Side-chain mutations in a minibinder against DNA topoisomerase III

The target was a Bacteroidota DNA topoisomerase III sequence, possibly a single domain of the protein: MKCPKCTSGSIIKGKNSYGCSEWKAGCDMRVPFEFMNKKLTHQQVKRLLEKKATTKLKGFVLEGEKVEGIVKLTNDFQLEFENKTKSQSPVPGKSGKPLCPKCKKGTLIKGKTAYGCSDWKSGCDFRYPFELIKSKANGRPLTKELVLQIISA

The starting design was a 63-residue minibinder: SMIKMRIAYLQRKYEKLDEEYNDFLKEDAKNGGKNKKQIEKYKIEMMEIDEEILALEEQLAAQ

The predicted pose of the binder on its target:
Amino acid sequence: MKCPKCTSGSIIKGKNSYGCSEWKAGCDMRVPFEFMNKKLTHQQVKRLLEKKATTKLKGFVLEGEKVEGIVKLTNDFQLEFENKTKSQSPVPGKSGKPLCPKCKKGTLIKGKTAYGCSDWKSGCDFRYPFELIKSKANGRPLTKELVLQIISA
Amino acid sequence: SMIKMRIAYLQRKYEKLDEEYNDFLKEDAKNGGKNKKQIEKYKIEMMEIDEEILALEEQLAAQ
């Protein structure tokens, strides 16, 4: 199979990945045998390289949870995962948590650098960085009430 | 259309078979990787289904 990135090389099977035969000439096209804890078949990799996407596949693991979705090849020839998992996890025993202002179905969760949505698995991409909150607070103490006021505006 | 319905059927069949294959691989690895023939059968069947999907997708694109 011809390499989709350089078109001069062929895709060859290595020890841990498929790669381009022209790697010494600088082509870095590579697809690992295992992606997100799932071993891709030769045919699944072939479809990915030829059509820039797989069919919907099962058996991936993301952050310790079983997920399903489509593996895509970007214009920069990098692997991307489109999560298609249907989320049905209830929010256990938590009262007083404010709703996500974007989807109004999930709750706000505090990440390392930003607030996000508990329904991120269902496709909600709400994210509000702490730095933006600090900027809008204009030196005021970051109380729970002020943070919620800033995020909801 | 009949082509779209056939594709949808084959995609569901592929997804089920892919799930069975993943589960079988995990169990086979626990048992020392002895079931090479069954693993190959899964791969061949999945390959045949995907090839039929690709052909039908090309037929749709030509309409």
């Amino acid at each position: 199979m011809k390499c989709p990135k350089c078109t001069s090389g062929s895709i060859i099977k290595g020890k841990n990945s498929y790669g381009c035969s022209e790697w010494k000439a600088g082509c870095d096209m590579r697809v690992p045998f295992e992606f997100m804890n799932k071993k891709l078949t030769h045919q699944q990799v072939k479809r990915l390289l030829e059509k820039k996407a797989t069919t919907k596949l099962k058996g991936f693991v993301l952050e310790g949870e079983k997920v399903e979705g489509i593996v895509k090849l970007t214009n920069d020839f990098q692997l991307e995962f489109e999560n298609k998992t249907k989320s049905q996890s209830p929010v256990p025993g938590k009262s007083g948590k404010p709703l996500c202002p974007k989807c109004k179905k999930g709750t706000l969760i505090k990440g390392k650098t930003a607030y996000g949505c508990s329904d991120w698995k269902s496709g909600c991409d709400f994210r509000y960085p702490f730095e933006l909150i600090k900027s809008k607070a204009n030196g005021r103490p970051l109380t729970k009430e002020l943070v919620l006021q800033i995020i909801s505006a | 259309s009949m082509i779209k319905m056939r594709i949808a059927y084959l995609q569901r069949k592929y997804e089920k078979l892919d799930e069975e294959y993943n589960d079988f691989l995990k169990e086979d690895a626990k048992n020392g990787g002895k079931n090479k023939k069954q693993i190959e059968k899964y791969k061949i069947e999945m390959m045949e289904i995907d090839e039929e999907i690709l052909a039908l997708e090309e037929q749709l694109a030509a309409q």

The site was rich in lysine and included the target's helical residues Q43, Q44, R47 and K51, strand residues L57, K58, G59 and K66, and loop residues N37, K38, K39, T41 and K56. Binder helices 1 and 2 faced it. All structures and outcomes here came from computational prediction, and none was measured at the bench. Each variant was made by mutating the current lead, the best binder design up to that point.

Mutating N to D at position 22 gave a variant that underperformed the starting design by a wide margin in silico. Binder N22, in helix 1, had hydrogen-bonded to target K38 and the backbone of target K58. Aspartate lacks the amide's hydrogen-bond donor, but the variant could not be placed reliably on the target, so the cause was uncertain.

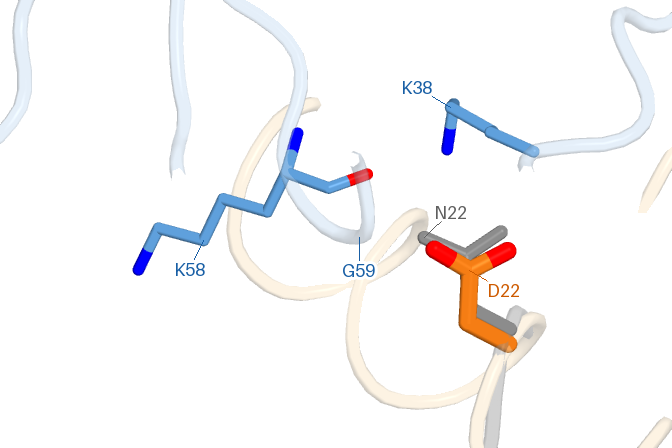
N to D at position 22, overlaid on the earlier pose, with the old side chain gray, the new one orange and target K38, K58 and G59 blue. Here and below, any dashes link polar atoms that lie close in one sampled model; the description keeps to bonds found in a majority of the models.

Changing N to E at position 22 was expected to hurt badly. This put a longer, charged side chain where the amide had met target K38 and K58, and no dependable complex emerged.

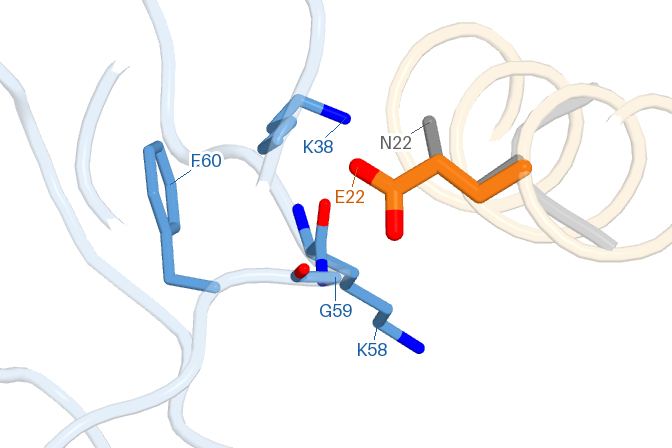
N to E at position 22, overlaid on the earlier pose near target K38, K58 and G59.

With K to A at position 43, the design was expected to be a far weaker binder. Binder K43, in helix 2, had only grazed target T41, so its contacts did not explain why the binding mode became uncertain.

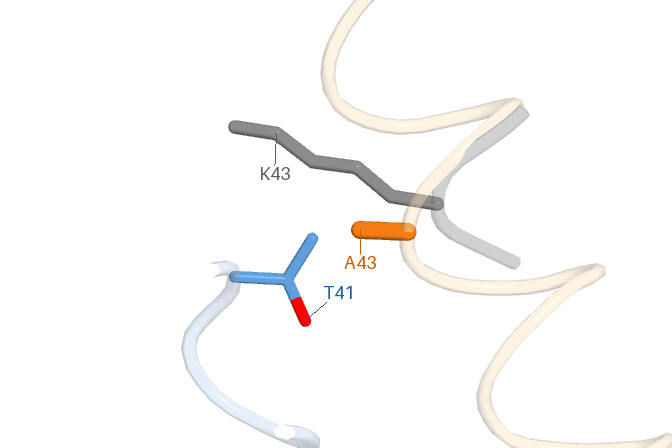
K to A at position 43, beside target T41.

A variant combining M to V at position 47 with E to D at position 57 greatly underperformed in silico. In helix 2, binder M47 had rested against target Q43, and binder E57 had formed a salt bridge with target R47. Both replacements were shorter and may have lacked the reach, although their effects could not be separated.

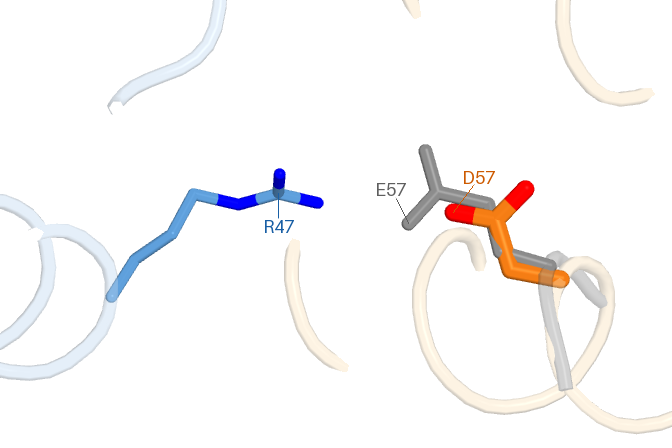
E to D at position 57, overlaid on the earlier pose near target R47.

Together, D to N at position 18 and E to K at position 19 were expected to hurt severely. Binder D18, in helix 1, had paired with target K38 and hydrogen-bonded to target Q44 and the K58 backbone, while binder E19 had paired with target K58. Neutralizing one acid and reversing the other's charge probably suited these lysines poorly.

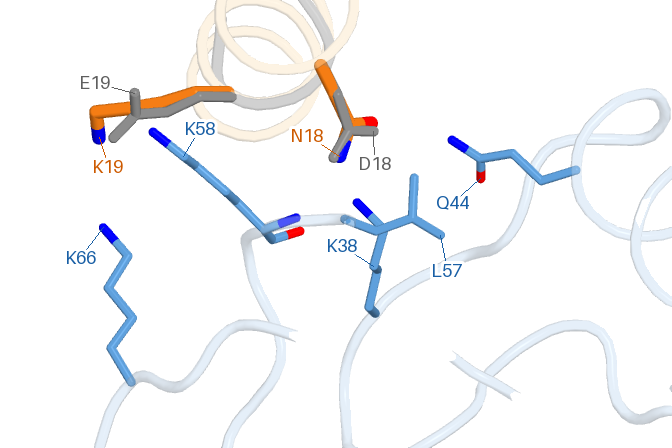
D to N at position 18 and E to K at position 19, overlaid on the earlier pose near target K38, Q44 and K58.

A variant combining K to E at position 43 with E to K at position 51 outperformed the starting design in silico and became the current lead. Before and after, these helix 2 positions only brushed target T41 and Q43, respectively. The rearranged charges may have better suited the basic surface, but direct contacts did not explain the gain, and neither mutation could be credited alone.

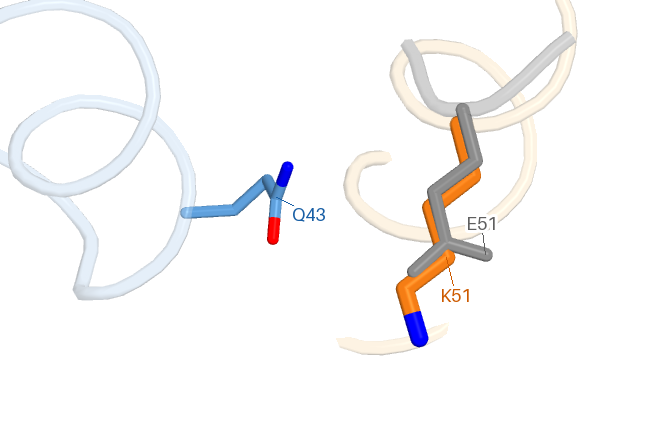
E to K at position 51, beside target Q43.

Mutating D to H at position 50 was expected to give a much weaker binder than the new lead. Binder D50, in helix 2, had hydrogen-bonded to target Q43 and formed a salt bridge with target R47. A bulkier, largely neutral ring was unlikely to replace that charge pairing.

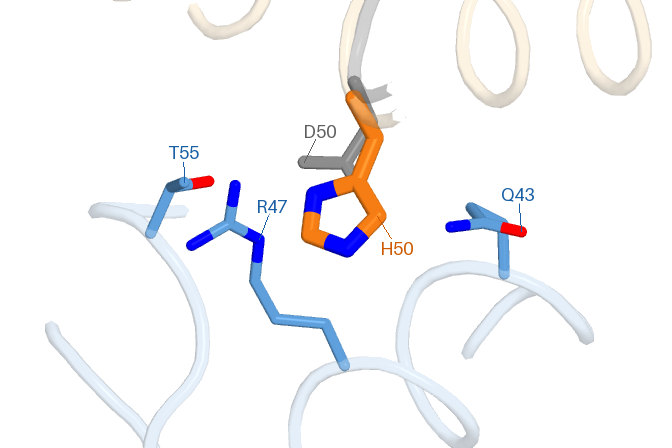
D to H at position 50, overlaid on the earlier pose near target Q43 and R47.

The pairing of E to D at position 15 with D to N at position 18 underperformed heavily in silico. Binder E15, in helix 1, had lain against target K56, and binder D18 had engaged target K38, Q44 and K58. Shorter reach at one position, lost charge at the other, or both may have unsettled the complex.

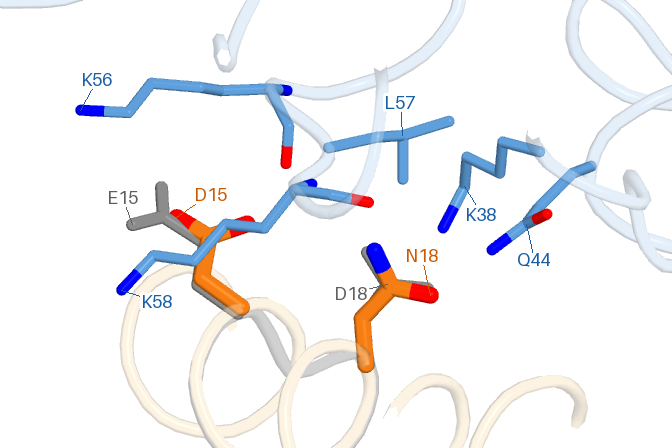
E to D at position 15 and D to N at position 18, overlaid on the earlier pose near target K38, Q44 and K56.

Introducing D to H at position 18 and E to Q at position 57 was expected to hurt greatly. The mutations removed the acids paired with target K38 and R47, plausibly loosening both binder helices at once, and the variant had no trustworthy placement.

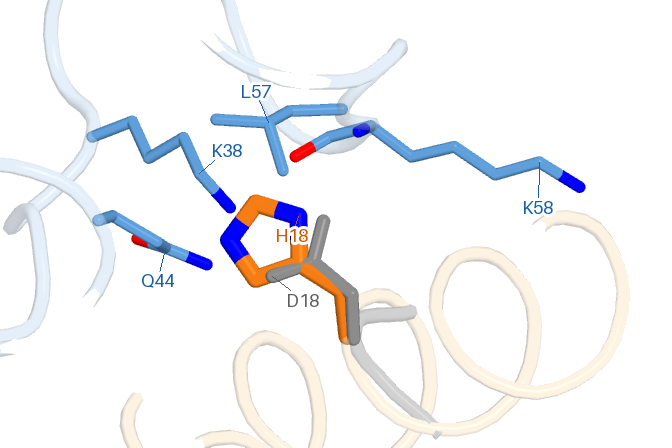
D to H at position 18, overlaid on the earlier pose near target K38, Q44 and K58.

Changing Y to V at position 14 produced what was expected to be a far weaker binder. Binder Y14, in helix 1, had hydrogen-bonded to target Q44 and leaned against target L57. Valine has neither the hydroxyl nor the long aromatic side chain and is less suited to helices, any of which could have mattered.

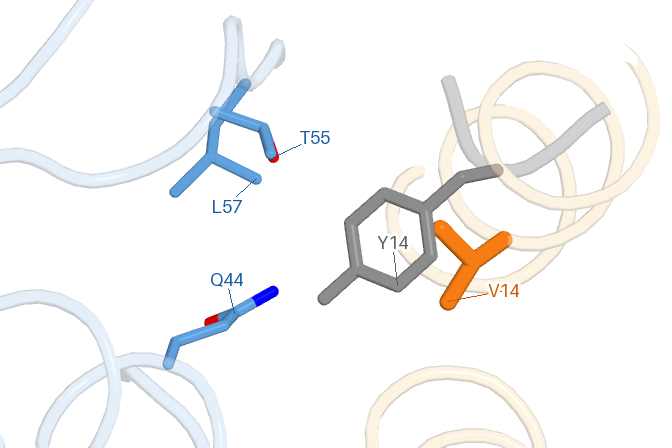
Y to V at position 14, with target Q44, T55 and L57.

The mutation N to D at position 22, now made alongside binder E43 and K51, outperformed the current lead in silico and was carried forward. In place of the amide's hydrogen bonds, binder D22 formed a salt bridge with target K38 and sat against target G59. Binder D18 also gained contact with target L57, and binder K26 gained hydrogen bonds to the backbone of target N37 and G59. The same mutation had fared very poorly in the starting design, so its predicted value apparently depended on the changes in helix 2.

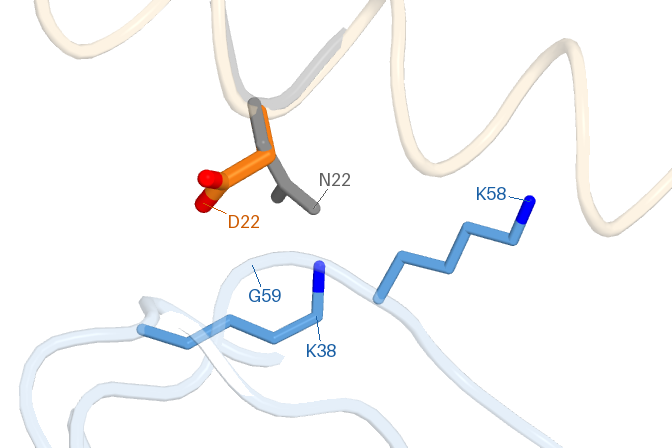
N to D at position 22, with target K38, K58 and G59.

A variant carrying D to S at position 18 and K to T at position 26 sharply underperformed in silico. Serine probably could not maintain the network around target K38, Q44, L57 and K58, and threonine was probably too short to reach target N37 and G59. Either loss could have been responsible.

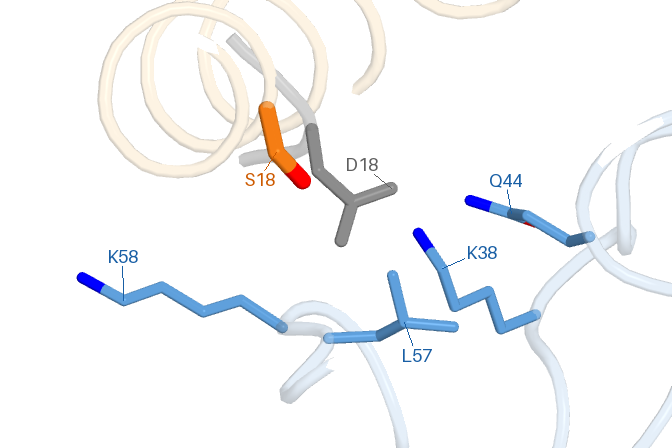
D to S at position 18, with target K38, Q44, L57 and K58.

On its own, K to H at position 26 was expected to hurt. The helix 1 lysine had hydrogen-bonded to the backbone of target N37 and G59, whereas histidine only skimmed N37. Salt bridges from binder E15 to target K56 and from binder E19 to target K66 also disappeared, as did contact between binder D22 and target G59. This suggested that the lysine helped seat much of the helix.

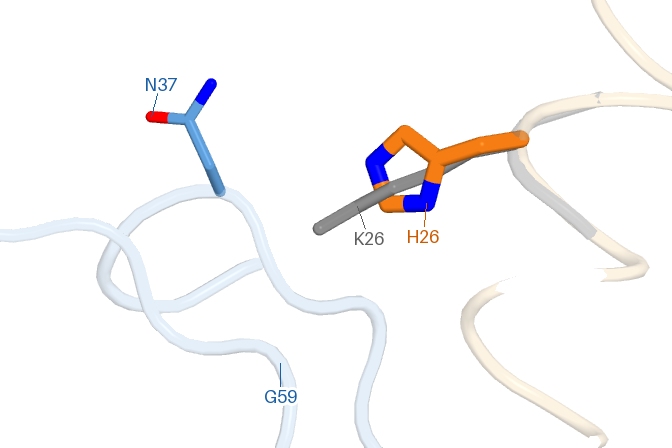
K to H at position 26, with target N37 and G59.

With D to K at position 22, the design was expected to be a much weaker binder. The aspartate had paired with target K38, so a lysine there probably replaced attraction with repulsion, and it may also have crowded target G59.

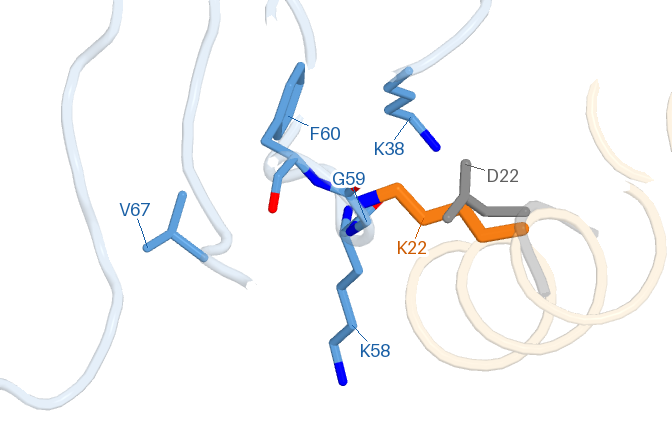
D to K at position 22, overlaid on the earlier pose near target K38, K58 and G59.

Mutating L to Y at position 25 was expected to help, and this variant became the current lead. Both side chains lay against target K39 from helix 1, but with tyrosine present, binder E43 gained a salt bridge to that lysine. The ring may have supported the lysine's hydrocarbon stem and steered its charged tip toward the glutamate.

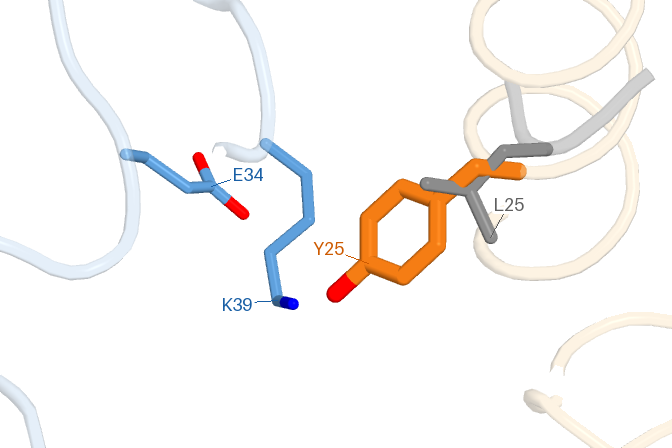
L to Y at position 25, with target E34 and K39.

The variant with Y to Q at position 25 underperformed in silico. Glutamine still touched target K39, but the salt bridge from binder E43 was lost. As with leucine, contact alone seemed insufficient to hold the lysine in place.

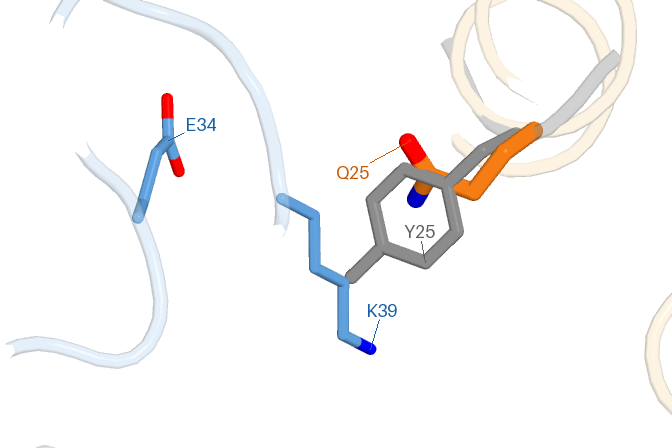
Y to Q at position 25, with target E34 and K39.

Combining E to K at position 19 with Y to L at position 25 was expected to hurt severely. Binder E19 had formed salt bridges with target K58 and K66, and binder Y25 had supported target K39. Leucine merely restored the previous lead, which had a defined interface, so the lack of one here pointed to the charge reversal at position 19.

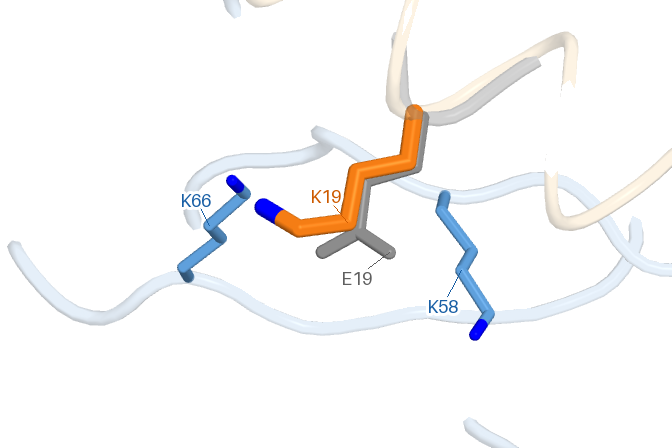
E to K at position 19, overlaid on the earlier pose near target K58 and K66.

Changing Y to W at position 25 gave a variant that underperformed by a large margin in silico. The bigger ring may not have fitted where tyrosine met target K39, although the modelled complex was too uncertain to show this.

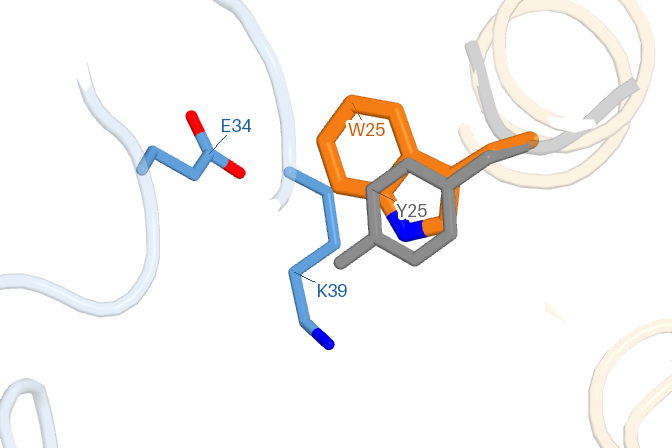
Y to W at position 25, overlaid on the earlier pose near target E34 and K39.

A variant with D to E at position 22 and A to G at position 55 was expected to be a far weaker binder. Glutamate kept the charge but may have been too long for the space by target K38 and G59. Binder A55 had no consistent target contact, yet glycine could have destabilized helix 2. The two effects were not separated.

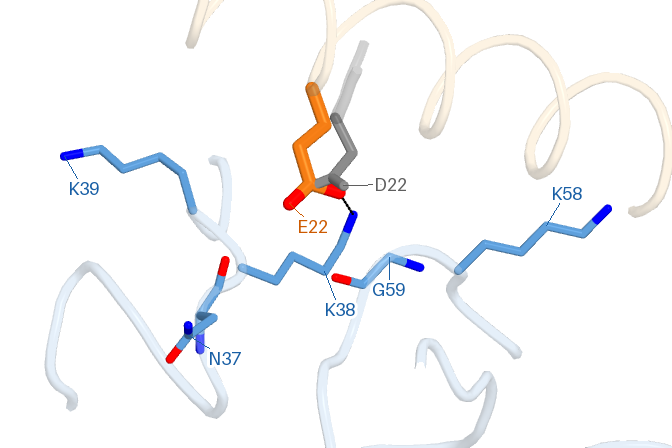
D to E at position 22, with target K38, K58 and G59.

The best design overall was the lead obtained with L to Y at position 25, which carried D22, Y25, E43 and K51. It far outperformed the starting design in silico, and its interface was predicted with confidence.

Its sequence was: SMIKMRIAYLQRKYEKLDEEYDDFYKEDAKNGGKNKKQIEKYEIEMMEIDKEILALEEQLAAQ

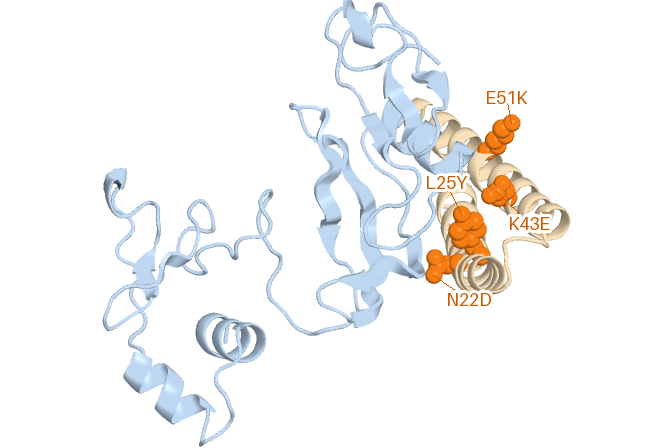
The whole final complex, with the target pale blue, the binder pale orange and side chains that differ from the start as orange spheres.

Overall, the predictions favored acidic binder side chains matched to the target's lysines and arginine. On helix 1, these were aspartates at positions 18 and 22 for target K38, glutamate at 15 for target K56, and glutamate at 19 for target K58 and K66, with binder D23 also pairing with K66. On helix 2, binder D50 and E57 engaged target R47, and binder E43, introduced together with K51, reached target K39.

Around those charges, the predictions favored tyrosine at position 14 for target Q44, tyrosine at 25 against target K39, and lysine at 26 for the backbone of target N37 and G59. Binder Y21, M47 and L54 added packing, although none was varied alone. Changes to avoid included lysine at 19 or 22, glutamate at 22, histidine at 26 or 50, valine at 14, alanine at 43, and glutamine or tryptophan at 25. Every variant lacking binder D18 also fared poorly, though each carried another mutation. Aspartate at 22 was favored only once binder E43 and K51 were present, so the predictions supported keeping those residues together.